User: The target is a methyltransferase domain-containing protein from a Patescibacteria bacterium.

Target sequence: MNTFSDPQNIVEQGDFFPGQEVADFGVGSGAYTMAIARKIAGDPKSRVFAIDVQRDLLDRVASEAENEHLDSVNVVWGDLETQGGSRLKDASVSAVVIANTLFQLEDKKAVLKEAWRVLRSDGRLIIVDWSESFGNIGPKEDHVVTEATAKTLTEETGFIFDRNLKAGEHHYGFMSRKN

Starting minibinder: DEEFREAFYRVLDRAQRLIAQAKSKEDLEYVIERIAKFREENPDKLSPRAEYRLFALIEEAGRRKREFER

Backbone model:
Amino acid sequence: MNTFSDPQNIVEQGDFFPGQEVADFGVGSGAYTMAIARKIAGDPKSRVFAIDVQRDLLDRVASEAENEHLDSVNVVWGDLETQGGSRLKDASVSAVVIANTLFQLEDKKAVLKEAWRVLRSDGRLIIVDWSESFGNIGPKEDHVVTEATAKTLTEETGFIFDRNLKAGEHHYGFMSRKN
Amino acid sequence: DEEFREAFYRVLDRAQRLIAQAKSKEDLEYVIERIAKFREENPDKLSPRAEYRLFALIEEAGRRKREFER
Repeated sequence: MNTFSDPQNIVEQGDFFPGQEVADFGVGSGAYTMAIARKIAGDPKSRVFAIDVQRDLLDRVASEAENEHLDSVNVVWGDLETQGGSRLKDASVSAVVIANTLFQLEDKKAVLKEAWRVLRSDGRLIIVDWSESFGNIGPKEDHVVTEATAKTLTEETGFIFDRNLKAGEHHYGFMSRKN
Repeated sequence: DEEFREAFYRVLDRAQRLIAQAKSKEDLEYVIERIAKFREENPDKLSPRAEYRLFALIEEAGRRKREFER
């Protein structure tokens, strides 16, 4: 039984397949970047853009991807809370994943607008985050972004809710779509 | 505070090295426990961004620990 979100399980539910271009907003440990890259492997067009403002996190993900020969992983130093800060072009990816990242962002609306901007038509957004404070492993209670709050923010940005995803203990996950 | 900031970065640096050098699941459990203790000792000094960095290390340690259990 894992005490963290389950990246492989989320990726299996997320409609990922070879040839897709995907952005991972906030890389953390790299778990989601690596899981996505493995799932979409086998097509030279496949790309995972792993974006974070923290260079040390990006360096570790890049190293891990190189060690596993996951050529599709591209790390990008960017400020997701600034318009255009992902450094991706408008409508350039089919999916954006924001996993275990939303709670630490100050301007959550700005990050969701950036996700909306980079997604292609009918592109999808996957949100995974802590549903509760969990001891000394998860964020403090007042830092938790509840599932209800996350769904409201995505709806206000223009996303249309698709379905809930099973995210593991102490986490929620859901998919929404760009028009 | 500058003293806390220095302690925080020392914890990050030490955790990263211990994870890289780990030879057993117990080594990784130690890293997780030390980060948890640092959070417990500094309940009002950790911003959400600081917590995000610590959680990345805890998650990495957990993943490495599972590799030893295979």

All structures and outcomes here are computed predictions, with no binding measurements behind them.

Might the A56->S + L57->M variant be expected to bind more poorly?

Advisor: No; predicted binding is similar, so the starting design remains the template, the best design so far. In the binder's third helix, serine rests against target G28 as alanine does. Methionine, like the leucine it replaces, only grazes target R60, though it also brushes target L57.

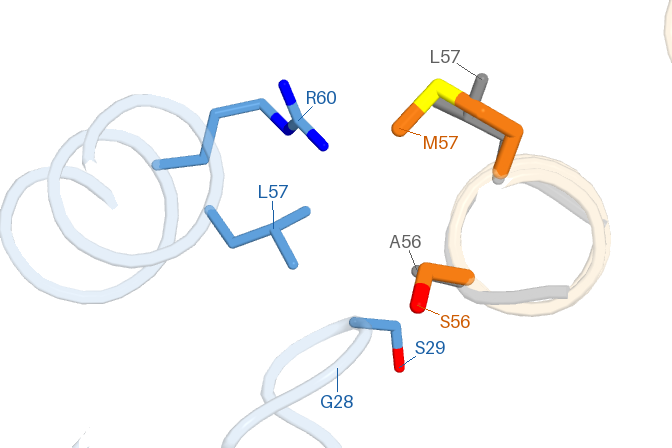
A56->S + L57->M, with old side chains in gray, new ones in orange, and target G28, S29, L57 and R60 in blue. In every panel, a dashed line is a polar contact in that particular model; the text counts only contacts that most of the models share.

User: What is the expected outcome of A36->H + P48->N?

Advisor: Probably greatly diminished binding, so the template stays. Binder A36 lies against target N136, and P48 against target Q104 and H143. The variant cannot be placed reliably, so its contacts are unknown, and this step cannot separate the two substitutions.

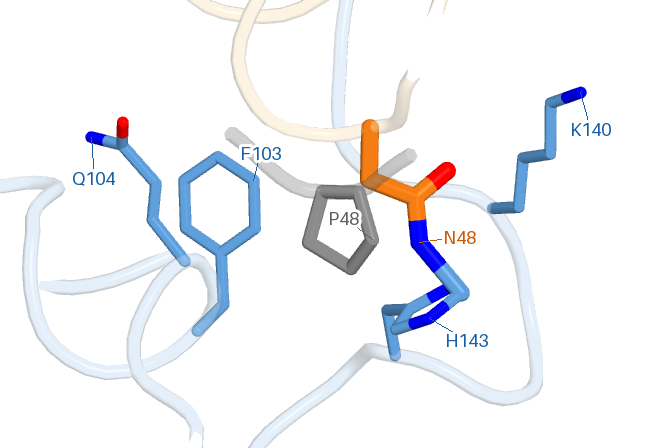
P48->N beside target F103, Q104, K140 and H143.

User: Does Q16->R + I58->H bind more tightly or more loosely than the template?

Advisor: Far more loosely, by prediction, and it is dropped. Binder Q16, in the first helix, hydrogen-bonds to target D56 and touches target R60, while I58, in the third, meets target F4. No trustworthy arrangement emerges for the variant, and either substitution could be responsible.

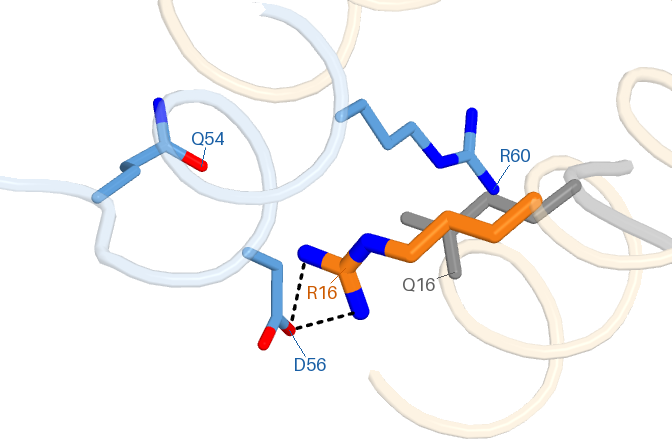
Q16->R near target Q54, D56 and R60.

User: In deciding what to keep, should I expect P48->V to bind worse?

Advisor: Yes, worse binding is predicted, so proline stays. It sits at the start of the third helix, against target Q104 and H143; with valine, the binder's placement becomes uncertain. Proline's rigid ring may both start the helix and fit this patch.

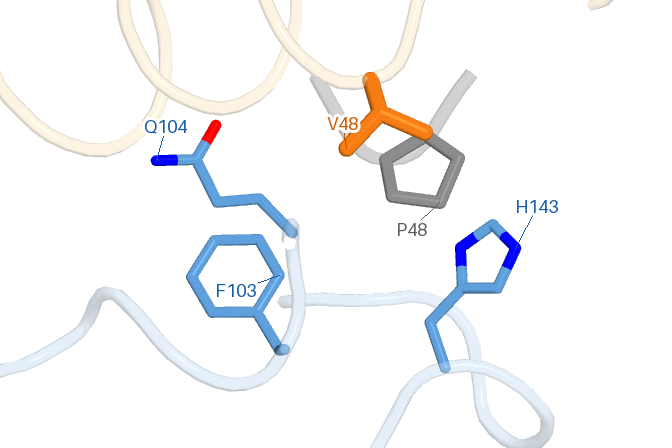
P48->V beside target F103, Q104 and H143.

User: If the binder carries S47->N + E59->W, does binding get stronger?

Advisor: No, it is predicted to weaken sharply, and neither is kept. Binder S47, in a loop, skims target H143, while E59 hydrogen-bonds to target S29. Tryptophan may be too bulky for that polar site, but the variant has no dependable pose, and the loop change could also matter.

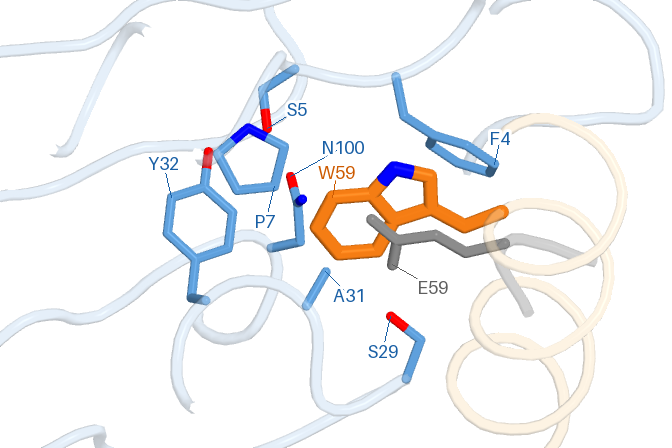
E59->W among target F4, S29, A31, Y32 and N100.

User: Might E40->K + P43->Y be expected to bind more poorly?

Advisor: No; it is expected to bind better, and both second-helix substitutions enter the template. Binder position 40 only grazes target N136 either way. Y43 keeps proline's backbone hydrogen bond to target K140 and also packs against that lysine. Binder P48 gains contact with target F103, and E51 with target P139 and K140. The extra packing plausibly helps, though neither substitution is tested alone.

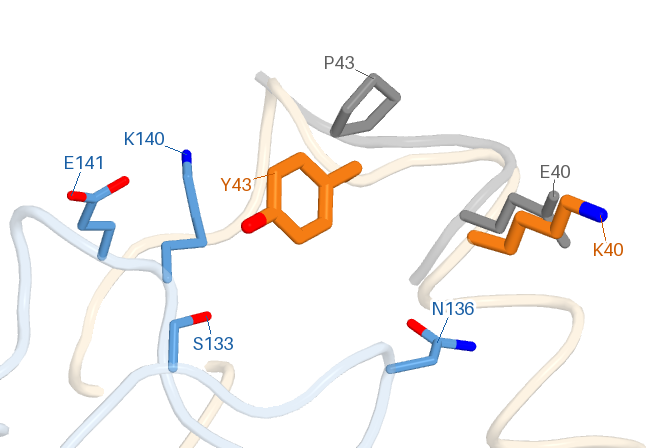
E40->K + P43->Y near target S133, N136, K140 and E141.

User: What outcome is expected from P48->I + E51->Q?

Advisor: Probably much poorer binding, leaving the template unchanged. Binder P48 nestles against target F103, Q104 and H143, while E51 hydrogen-bonds to target H143 and the K140 backbone. The variant's position is unresolved. That echoes the earlier proline replacements, so the effect of losing glutamate's charge remains unclear.

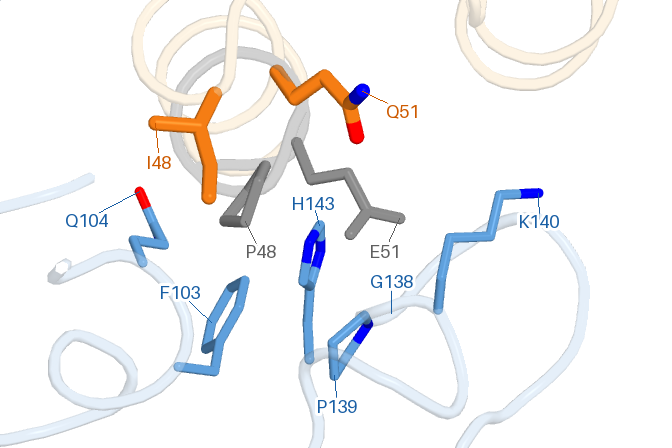
P48->I + E51->Q beside target F103, Q104, P139, K140 and H143.

User: Is binding tighter or looser with A56->I?

Advisor: Much looser in the prediction, so alanine stays. Isoleucine reaches beyond target G28 to S29 and L57, but binder Y52 loses its hydrogen bond to the target's V27 backbone, and binder Q16 loses its hold on target D56 and R60. Since serine is tolerated here, the larger, branched side chain probably wedges the helix out of position, despite its added contacts.

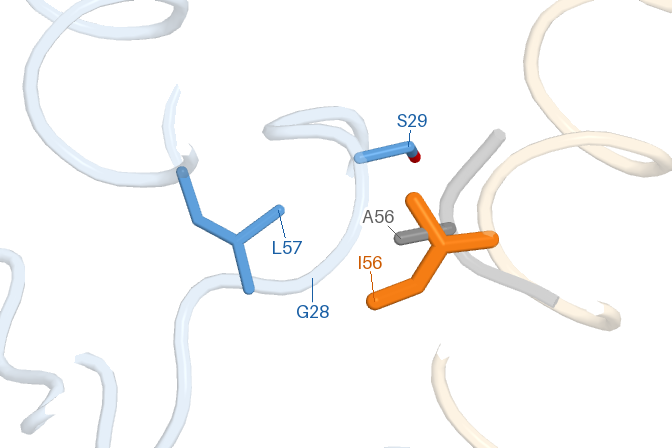
A56->I against target G28, S29 and L57.

User: As a candidate to keep, should L57->Y bind worse than the template?

Advisor: No, better binding is predicted, and it becomes the template. Where leucine hardly reaches target R60, tyrosine packs against target L57 and R60 and hydrogen-bonds to target D56. Its long ring and polar tip seem to suit this mixed surface. Binder Q16 gives up its hold on the same aspartate and arginine, while binder A56 gains contact with target L57.

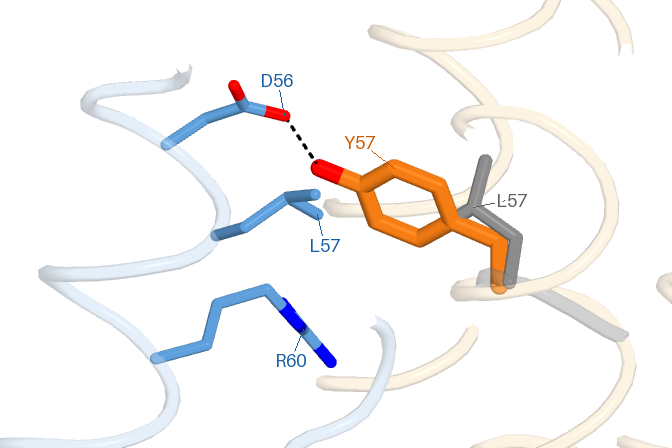
L57->Y beside target D56, L57 and R60.

User: If the binder carries R39->M + S47->T, does binding strengthen?

Advisor: Yes, it is predicted to strengthen, and both carry forward. Binder R39, in the second helix, hydrogen-bonds to the target backbone at N136 and G138, whereas methionine merely brushes N136. Threonine, like serine, scarcely meets target H143. Although binder Y52 gains contact with target L57, the contacts do not readily explain the improvement.

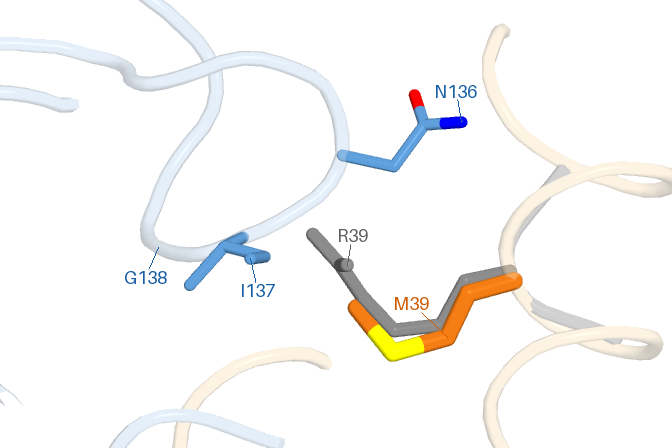
R39->M near target N136, I137 and G138.

User: Might Y43->T + G62->D be expected to weaken binding?

Advisor: No; modelled binding is similar, and the template stands. Threonine retains tyrosine's packing and backbone hydrogen bond with target K140, suggesting that a ring is unnecessary. Binder G62 barely reaches target M1, while its replacement lies against target F4. Binder L46 loses its backbone hydrogen bond to target K140, so gains and losses may cancel.

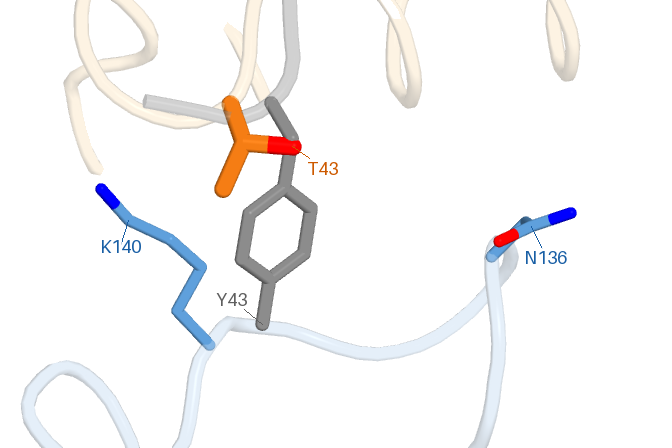
Y43->T beside target N136 and K140.

User: What is the expected result of Y52->Q + R53->Q?

Advisor: Probably a large loss of binding, so both are discarded. Binder Y52 sits among target L57, T101, F103 and Q104, hydrogen-bonding to target D52 and the V27 and G28 backbone. Binder R53 hydrogen-bonds to target Q54 and forms a salt bridge with target D56. No reliable complex emerges, perhaps because glutamines supply neither the ring nor the charge.

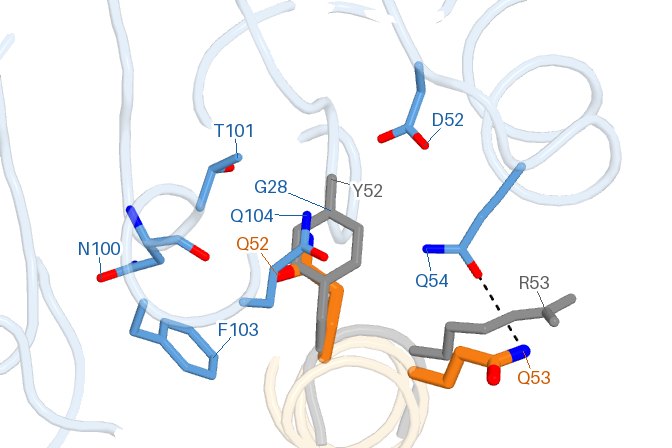
Y52->Q + R53->Q among target G28, D52, Q54, T101, F103 and Q104.

User: Does Y52->F + R53->K bind more tightly or more loosely?

Advisor: Far more loosely, the prediction says, so the template holds. Lysine preserves arginine's links to target Q54 and D56. Phenylalanine occupies tyrosine's pocket but loses the hydrogen bonds to target V27, G28 and D52. The missing hydroxyl is the likeliest cause, since burying polar groups without partners is costly, though this step does not isolate it.

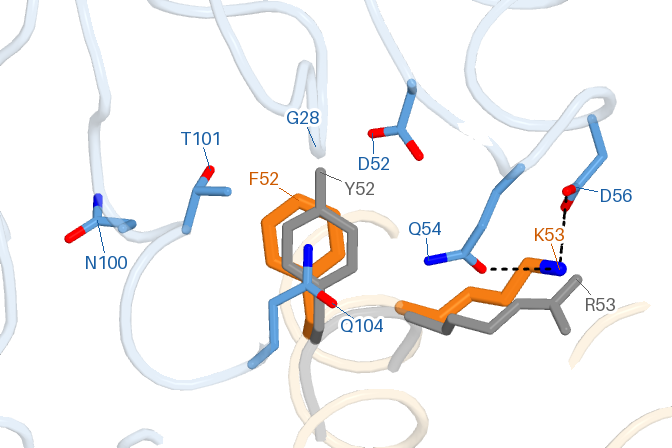
Y52->F + R53->K among target G28, D52, Q54, D56 and T101.

User: Before choosing what to keep, should I expect I58->V + R66->S to bind worse?

Advisor: No, predicted binding is about the same, and neither is adopted. Binder I58 touches target M1 in the current template, while valine touches target F4 instead. Binder R66 only skims target M1, and serine makes no lasting contact. This edge of the interface appears tolerant of both changes.

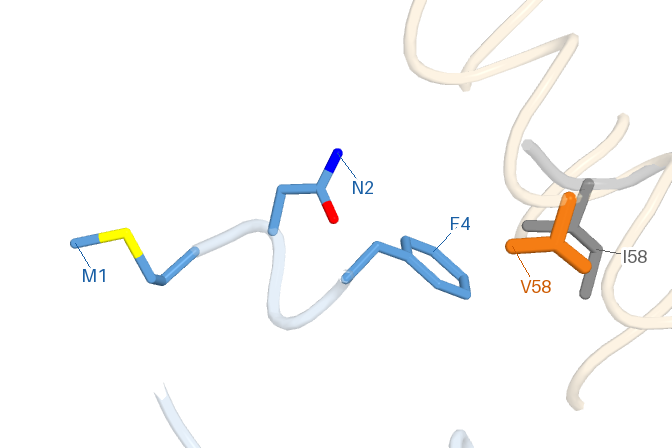
I58->V near target M1, N2 and F4.

User: If the binder carries Q16->A + A36->M, does binding get stronger?

Advisor: Yes, stronger binding is predicted, and both join the template. Binder Q16 by now only grazes target D56 and R60, and alanine still brushes R60, so little seems lost. Binder A36 has no stable contact, whereas methionine reaches target N136 and I137. That added packing may explain the gain, although the two effects are not separated.

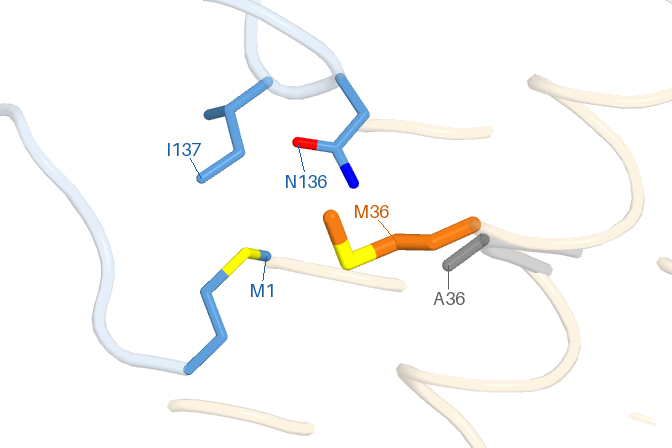
A36->M near target M1, N136 and I137.

User: Which design is best overall, and what does this target want from a binder?

Advisor: The best design carries Q16->A + A36->M + R39->M + E40->K + P43->Y + S47->T + L57->Y. It is predicted to bind far better than the start, with a confidently modelled interface.

Its sequence is: DEEFREAFYRVLDRAARLIAQAKSKEDLEYVIERIMKFMKENYDKLTPRAEYRLFAYIEEAGRRKREFER

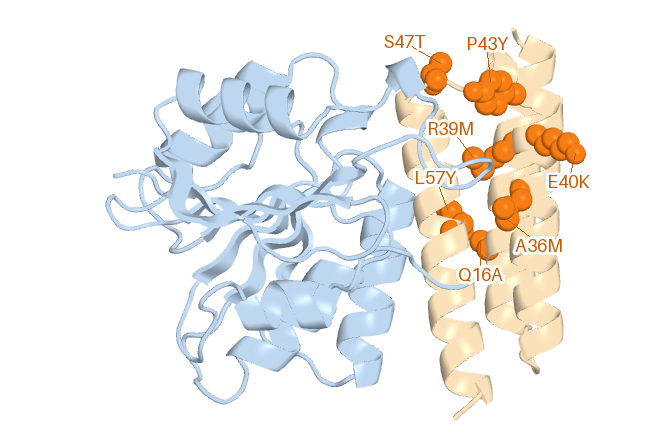
The whole final complex, with the target pale blue, the binder pale orange, and side chains that differ from the start as orange spheres.

The predictions favor an interface carried by the binder's third helix. At its center is Y52, with a ring to fill the pocket and a hydroxyl for target D52 and the nearby backbone. Around it, they favor proline at 48, a small residue at 56 facing target G28, and tyrosine at 57 reaching target D56, L57 and R60.

The best design also retains E51 for hydrogen bonds to target K140 and H143, and F55 against target F103 and P139. Binder R49, R53, E60 and R63 pair with the opposite charges of target E81, D56, R60 and E64, respectively, although none of these is tested alone. From the second helix, the favored designs add packing: methionine at 36 against target N136 and I137, and tyrosine, or apparently threonine, at 43 against target K140.

The predictions argue against replacing binder P48 or putting a bulky side chain at 56. Less certainly, because the evidence comes from paired substitutions, they also disfavor tryptophan at 59 and removing the hydroxyl of Y52.